The site on this DUF2190 family protein poses an awkward chemical problem. Its loops and short stretches of strand are mostly polar, with threonines, glutamines, histidines and an aspartate around a few hydrophobic side chains. Polar groups are already well served by water, so a binder must repay the hydrogen bonds it displaces with well-aligned ones of its own.

Target sequence: MAKLIQTGHQIDYTPGADVAAGAVVVQGGLVGVAHTVIPANTLGSLGVSGVYQFDKAAGGGTAIAVGVNAYWDAAESEATADDDEGGNVLLGKAVATAGDAATTVNVLLGN

Starting minibinder, 72 residues: SRRLEVRLARKAPEGIPVAPSVIVNGDVYEATYDPKENTASADIPDEDAEHVLRNQYVDVPGFGTTHNIKVN

This is the structural model for those sequences.
């Protein structure tokens, strides 16, 4: 038996500490982005679908081509094409090429 | 902007405070929750109001989706 709870573009989330707008929140393999501040111990929401702009390191070897899987490097708070041998959670696919000089990448969330 | 008002399909979550908001087409808008009427209301951009009128559902964090919608 199953029933629809909500459409799934946003999911409910109650953080243990304050979450800033724009924060990337990882729950196992599930990635969400806070659109607004969520105070500690307060039910808010995370965006889990759509195209999001993530920070990216610039420099040689950092390009992320359109259609390539982007992963979240939690330590650096940046998107990367490097899965770090499974250590970085999958974000989804880049929707446009972000070259070596780019400091952001647009990713269609999907994992 | 237009005023969205929704009657919620579920009771308020017990034991935790809720940051009242409405979700329209994936966008999140701050809302006012009226516990007497179990309604949420928010001002939303005209384009999103047209989206609501076409699609006839709104998600509300902590309360699920609702089809009981009024746009003023």
């Amino acid at each position: 038996m199953a029933k629809l709870i909500q459409t799934g573009h946003q999911i409910d989330y109650t953080p243990g500490a304050d979450v800033a707008a724009g924060a990337v929140v990882v729950q196992g393999g599930l990635v969400g982005v806070a659109h607004t501040v969520i105070p500690a111990n307060t039910l808010g929401s995370l965006g889990v679908s759509g195209v999001y702009q993530f920070d990216k390191a610039a420099g040689g070897g950092t390009a992320i081509a359109v259609g390539v899987n982007a992963y979240w490097d939690a330590a650096e708070s940046e998107a990367t094409a490097d899965d770090d041998e499974g250590g970085n959670v999958l974000l989804g696919k880049a929707v446009a090429t972000a070259g070596d000089a780019a400091t952001t990448v647009n990713v269609l969330l999907g994992n | 902007s237009r005023r969205l008002e929704v009657r919620l399909a579920r009771k308020a979550p017990e034991g935790i405070p809720v940051a009242p908001s409405v979700i329209v087409n994936g966008d999140v808008y701050e809302a006012t929750y009226d516990p007497k009427e179990n309604t949420a209301s928010a001002d939303i951009p005209d384009e999103d109001a047209e989206h609501v009128l076409r699609n006839q559902y709104v998600d509300v964090p902590g309360f699920g989706t609702t089809h009981n919608i009024k746009v003023n």

All structures and binding outcomes here are computational estimates, and none has been measured.

In the starting model, the backbones of binder P17 and A19 hydrogen-bond to the backbone of target L43. Binder I23, G26 and V28 meet target Q10, while the binder stretch from Y57 to T65 reaches target I5, Q6, T7, D12 and S45. Every mutation is in the binder, and each variant is built from and compared with the best design so far.

## Variant 1: S21A

Binder S21, in the second strand, has no lasting contact with the target. Replacing it with alanine is predicted to boost binding, and S21A is carried forward. A21 makes no steady contact either, and the only new feature is binder R10 approaching the like-charged target K3. The contacts do not explain the gain.

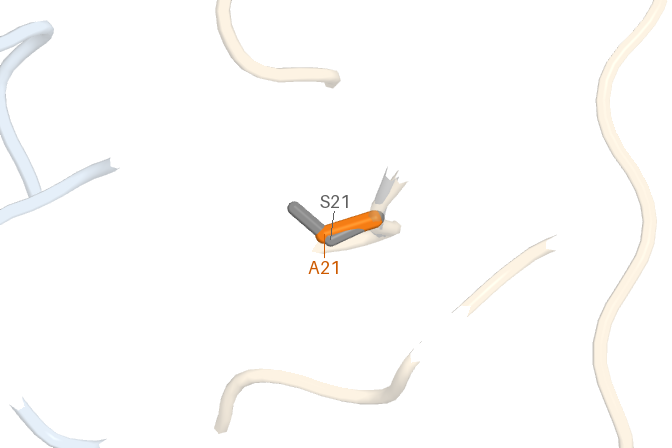
S21A, with the old side chain gray and the new one orange; target residues, blue in these close-ups, are too distant to be drawn here. These views use one predicted model apiece and draw its polar contacts as dashes; the text goes by what most predictions agree on, which may be fewer bonds.

## Variant 2: P17K

Binder P17, a loop residue, rests against target T42 and shares a backbone hydrogen bond with target L43. With lysine there, the modelled interaction gets weaker, and the variant is set aside. K17 keeps both contacts, but binder P61 loses its packing with target S45, so the cost may be indirect.

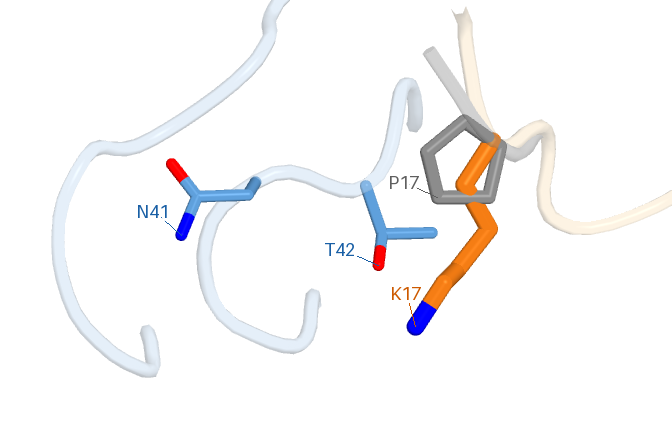
P17K beside target N41 and T42.

## Variant 3: G62P

Proline replaces binder G62, a loop residue whose backbone hydrogen-bonds to target D12. This is predicted to diminish binding greatly, and no reliable bound arrangement emerges. Proline restricts the backbone and lacks an amide hydrogen, which may be hard to accommodate directly after another proline, binder P61.

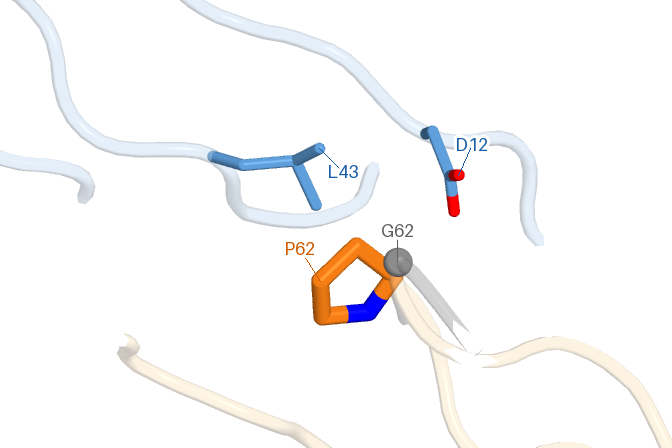
G62P laid onto the earlier design's pose, with target D12 and L43.

## Variant 4: D59E

Binder D59, in the fifth strand, lies against target Q6 and T7 and hydrogen-bonds to both the backbone and side chain of T7. Changing it to glutamate makes the modelled interaction much weaker, leaving the binder's placement uncertain. Because the charge is the same, the extra methylene is the likely problem, perhaps carrying the carboxylate past its partners.

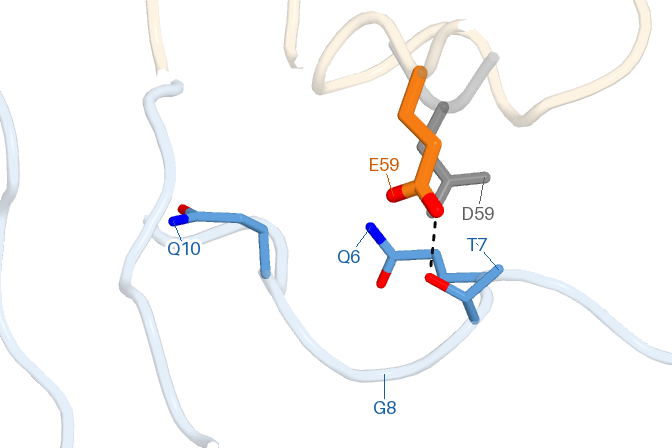
D59E with target Q6, T7, G8 and Q10.

## Variant 5: P17K/P61G/G62P

Here P17K and G62P are combined with glycine at binder position 61. Beforehand, binder P17 contacts target T42 and L43, binder P61 leans on target S45, and the binder G62 backbone bonds to target D12. The modelled interaction gets much stronger, and this becomes the best design so far, with S21A retained.

The binder shifts on the target. Its K17 preserves the old contacts, its G61 grazes target Q10 and S45, and its P62 settles against target D12 and L43. Binder R10 leaves target K3, gaining a hydrogen bond to target Q6 and a salt bridge with target D12. Target Q10 trades binder I23 and G26 for a hydrogen bond to the binder A21 backbone.

A flexible glycine may let the neighbouring proline fit, although no variant tests P61G alone. Mutations that are unfavourable separately can thus belong to a favourable combination.

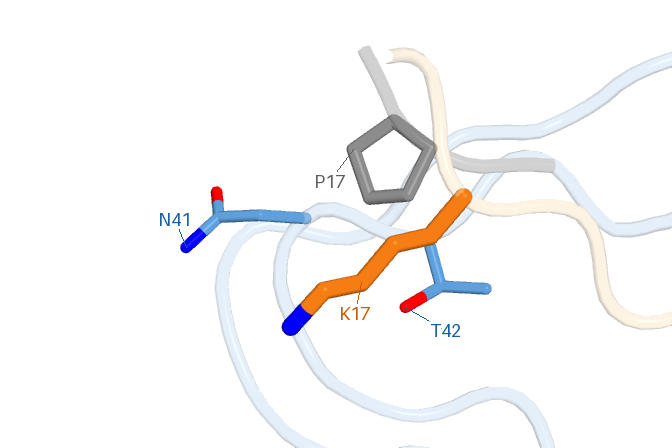
The P17K mutation of this variant, with target N41 and T42.

## Variant 6: R10P

From its loop, binder R10 now hydrogen-bonds to target Q6 and the target I5 backbone, and pairs with target D12. Proline in its place is predicted to diminish binding. P10 has no steady partner, and binder T65 loses its backbone bond to target T7, despite new contacts from binder D59, P62 and T65. The lost contacts, a stiffer loop, or both may be responsible.

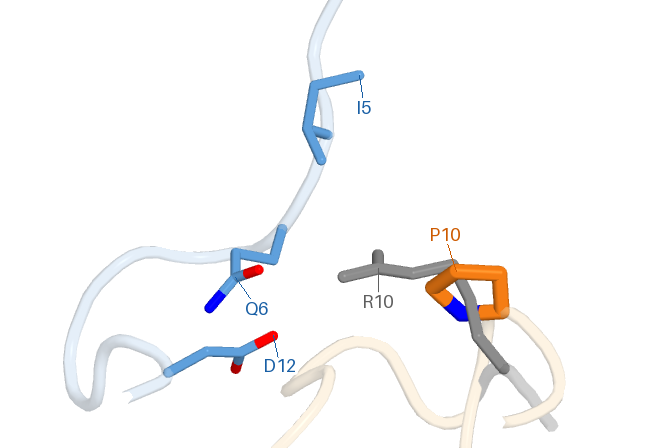
R10P with target I5, Q6 and D12.

## Variant 7: R10A/A21N/F63M

These mutations replace binder R10, with its links to target I5, Q6 and D12; binder A21, whose backbone bonds to target Q10; and binder F63, a loop residue that covers target L43 and bonds through its backbone to target D12. Predicted binding stays about the same, so the variant is not adopted.

A10 loses the arginine's contacts, and the bond between binder T65 and target T7 disappears. However, N21 hydrogen-bonds to target Q10 and S45 and touches target T36, M63 keeps the phenylalanine's contacts, and binder Y57 bonds to target H9. Gains and losses plausibly cancel.

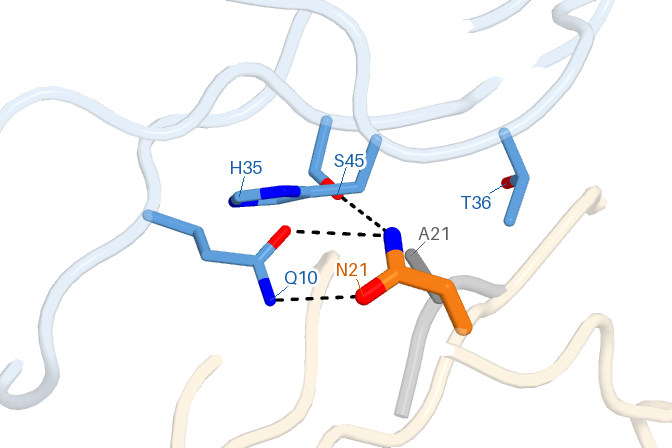
A21N with target Q10, H35, T36 and S45.

## Variant 8: R10K

Lysine keeps the positive charge of binder R10 but removes the guanidinium group from a residue that engages target I5, Q6 and D12. The modelled interaction is essentially unchanged, and arginine stays. K10 retains only the bond to the target I5 backbone, suggesting that the salt bridge and the bond to Q6 add little net benefit.

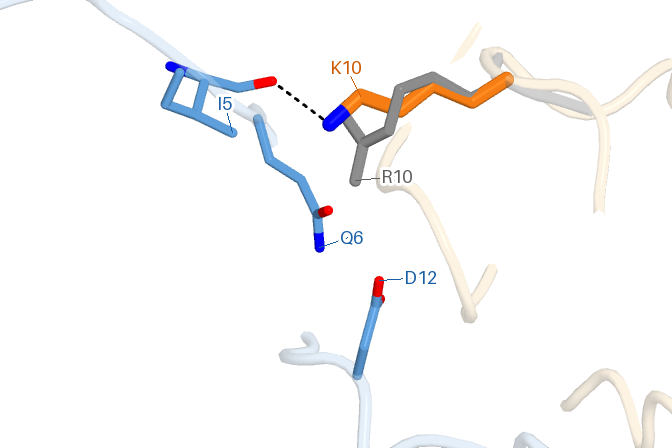
R10K with target I5, Q6 and D12.

## Variant 9: G61N

Binder G61, in the fifth strand, only brushes target Q10 and S45. Asparagine here is predicted to diminish binding sharply, and the complex can no longer be modelled with confidence. This arrangement probably needs glycine's small size or its unusual backbone angles. Sparse contact does not mean that a position is free to change.

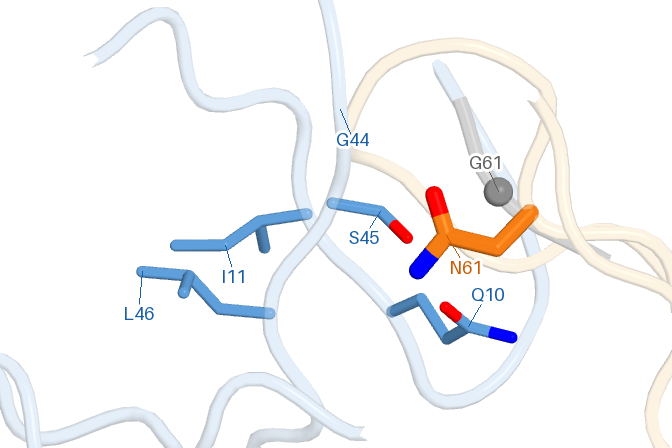
G61N laid onto the earlier design's pose, with target Q10, I11, G44, S45 and L46.

## Variant 10: I16V

Valine trims a carbon from binder I16, a loop residue in marginal contact with target L43. Predicted binding holds about level, and isoleucine is kept. V16 sits against L43 and binder F63 gains packing with target D12, but either branched side chain seems adequate.

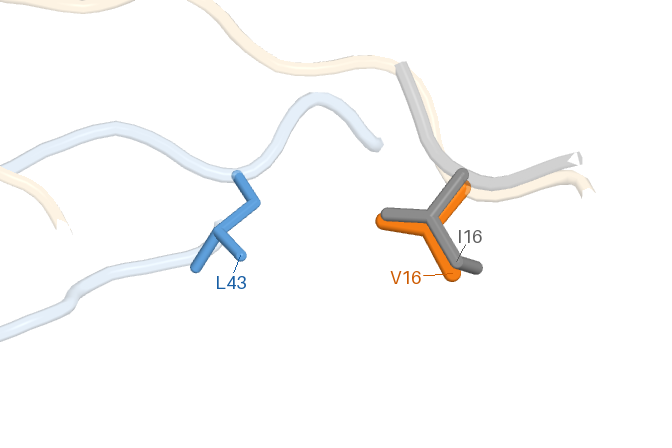
I16V beside target L43.

## Variant 11: G64H

Binder G64 lies in a loop that skims target Q6 and T7. When it becomes histidine, the modelled interaction gets weaker. H64 presses against target T7 and G8, while neighbouring binder T65 loses its backbone bond to T7. The added side chain may displace the loop at a cost that the new packing does not repay.

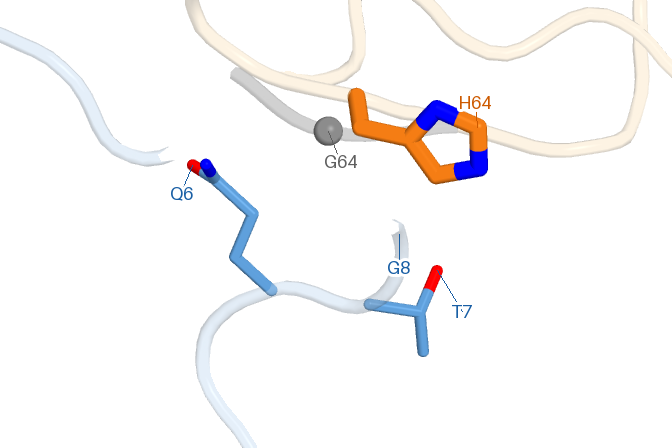
G64H with target Q6, T7 and G8.

## Variant 12: R10K/I16P/A21W

This variant alters binder R10, which engages target I5, Q6 and D12; binder I16, which brushes target L43; and binder A21, whose backbone bonds to target Q10. The combination is predicted to diminish binding greatly.

K10 keeps only the bond to I5, and P16 has no stable contact. W21 lies against target Q10, H35 and S45 without the backbone bond, while binder D59 and P62 lose packing with target H9 and D12, respectively. Since R10K alone is neutral, the rigid proline or bulky tryptophan is the likelier cause, though their effects cannot be separated.

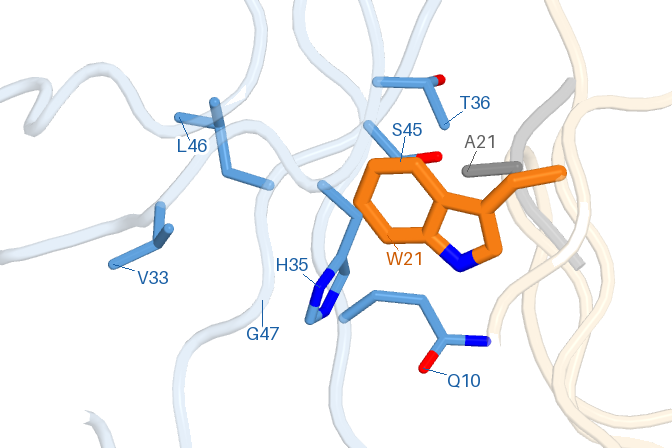
A21W amid target residues including Q10, H35, T36 and S45.

## Variant 13: R10E/A19K/G61K

The charge is reversed at binder R10, the partner of target D12. Lysines replace binder A19, backbone-paired with target L43, and binder G61, close to target Q10 and S45. The modelled interaction becomes far weaker, with no dependable docking geometry. E10 could repel D12, and losing G61 echoes variant 9, but no single mutation can be blamed.

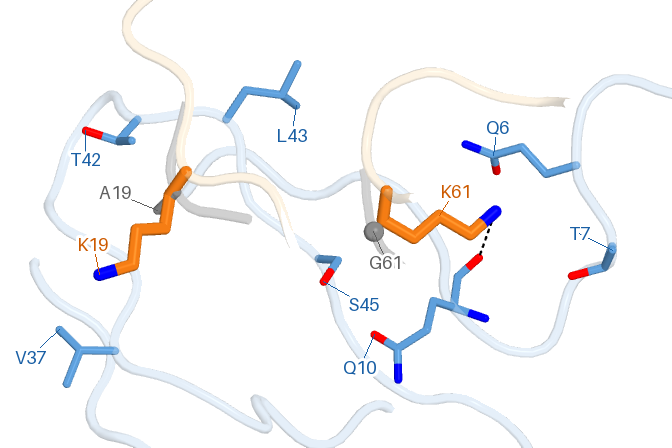
G61K and A19K with target residues including Q10, V37, L43 and S45.

## Variant 14: P20L/E30R/G64D

Target T36 is grazed by binder P20, in a loop, and contacted more fully by binder E30, in the third strand. Binder G64 skims target Q6 and T7. Mutating all three is predicted to diminish binding by a wide margin.

L20 and R30 contact T36 much as before. D64 packs against target Q6 and T7 and hydrogen-bonds to T7, yet binder T65 loses its backbone bond to T7 and binder V18 comes away from target L43. As with G64H, new contacts may displace more useful ones, although the other mutations could also contribute.

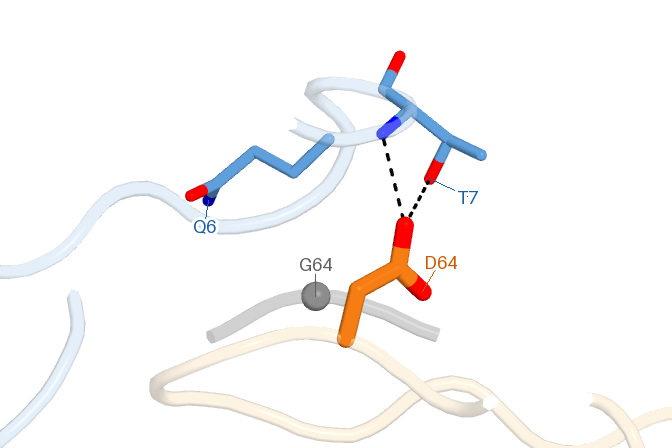
G64D with target Q6 and T7.

## Variant 15: R10Q/V60Y/T65I

Besides binder R10 and its links to target I5, Q6 and D12, this variant changes binder V60, a strand residue just reaching target Q10, and binder T65, a loop residue lying against target T7 and G8 and backbone-bonded to T7. The result is a weaker modelled interaction.

Binder Q10 merely grazes target I5, and binder Y60 still makes little contact with target Q10. I65 rests on target Q6 and lacks the backbone bond. Lost hydrogen bonding along this target loop is a plausible cause, though none of the mutations is tested alone.

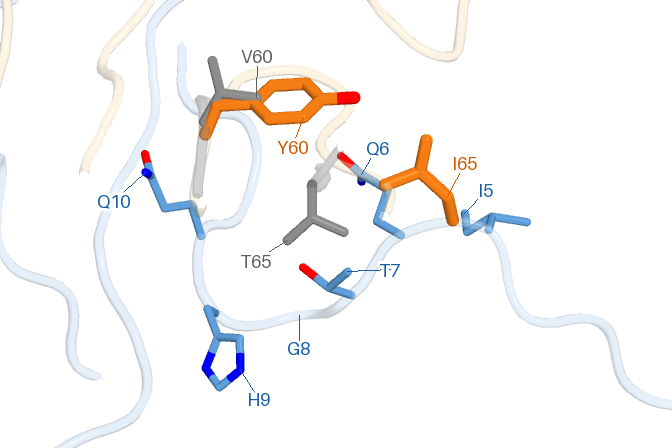
T65I and V60Y with target residues I5 through Q10.

## Variant 16: E30H/P62L/T65F

Histidine replaces binder E30, next to target T36. Leucine replaces binder P62, against target D12 and L43, and phenylalanine replaces binder T65, at target T7 and G8. Together they are predicted to diminish binding severely. With no trustworthy complex to inspect, the reason is uncertain, but removing the proline and adding bulk may reshape the binder loop.

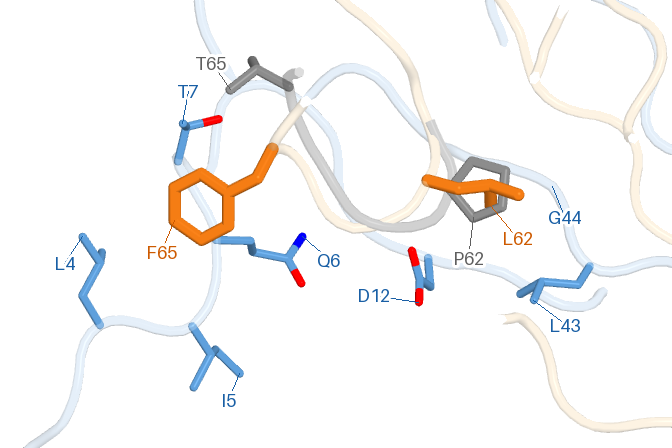
T65F and P62L with target residues including I5, Q6, T7, D12 and L43.

## The best design and what the target favors

The best design overall is variant 5, which carries P17K/S21A/P61G/G62P. Its interface is modelled with confidence, and it is predicted to bind much more strongly than the starting design.

Its sequence: SRRLEVRLARKAPEGIKVAPAVIVNGDVYEATYDPKENTASADIPDEDAEHVLRNQYVDVGPFGTTHNIKVN

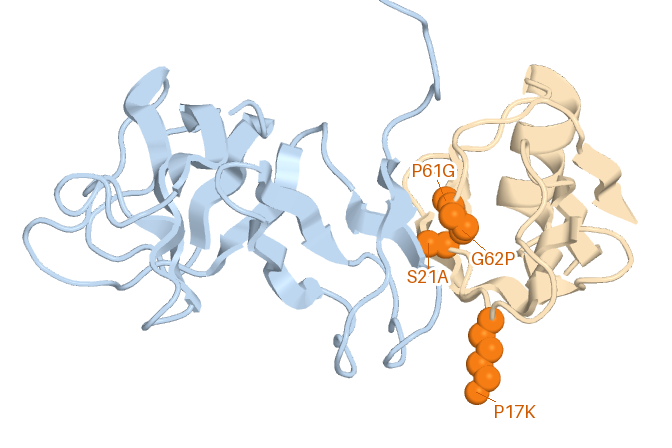
The whole final complex, with the target pale blue, the binder pale orange and side chains that differ from the start as orange spheres.

The predictions favor a binder that meets this polar site largely through its backbone. Binder K17 and A19 pair with target L43, binder A21 bonds to target Q10, binder F63 to target D12, and binder T65 to target T7. Nonpolar packing surrounds these bonds, with binder V18, P62 and F63 on target L43 and binder I23 and V28 on target H35.

On the binder, they favor glycine and proline together at 61 and 62, alanine at 21, glycine at 64 and threonine at 65. Aspartate at 59, which ends up bonded to the target H9 backbone, is preferred to glutamate, though that comparison predates the binder's shift. Position 10 accepts arginine or lysine, and position 16 isoleucine or valine. Alanine at 10, asparagine at 21 and methionine at 63 are tolerated as a set.

The predictions argue against proline at binder position 10, consecutive prolines at 61 and 62, and replacing the glycines at 61 or 64. Bulky replacements at 21, 62 and 65 also look risky, although they appear only in combinations. Overall, they favor side chains that preserve the backbone's fit to the target over larger ones that simply add contacts.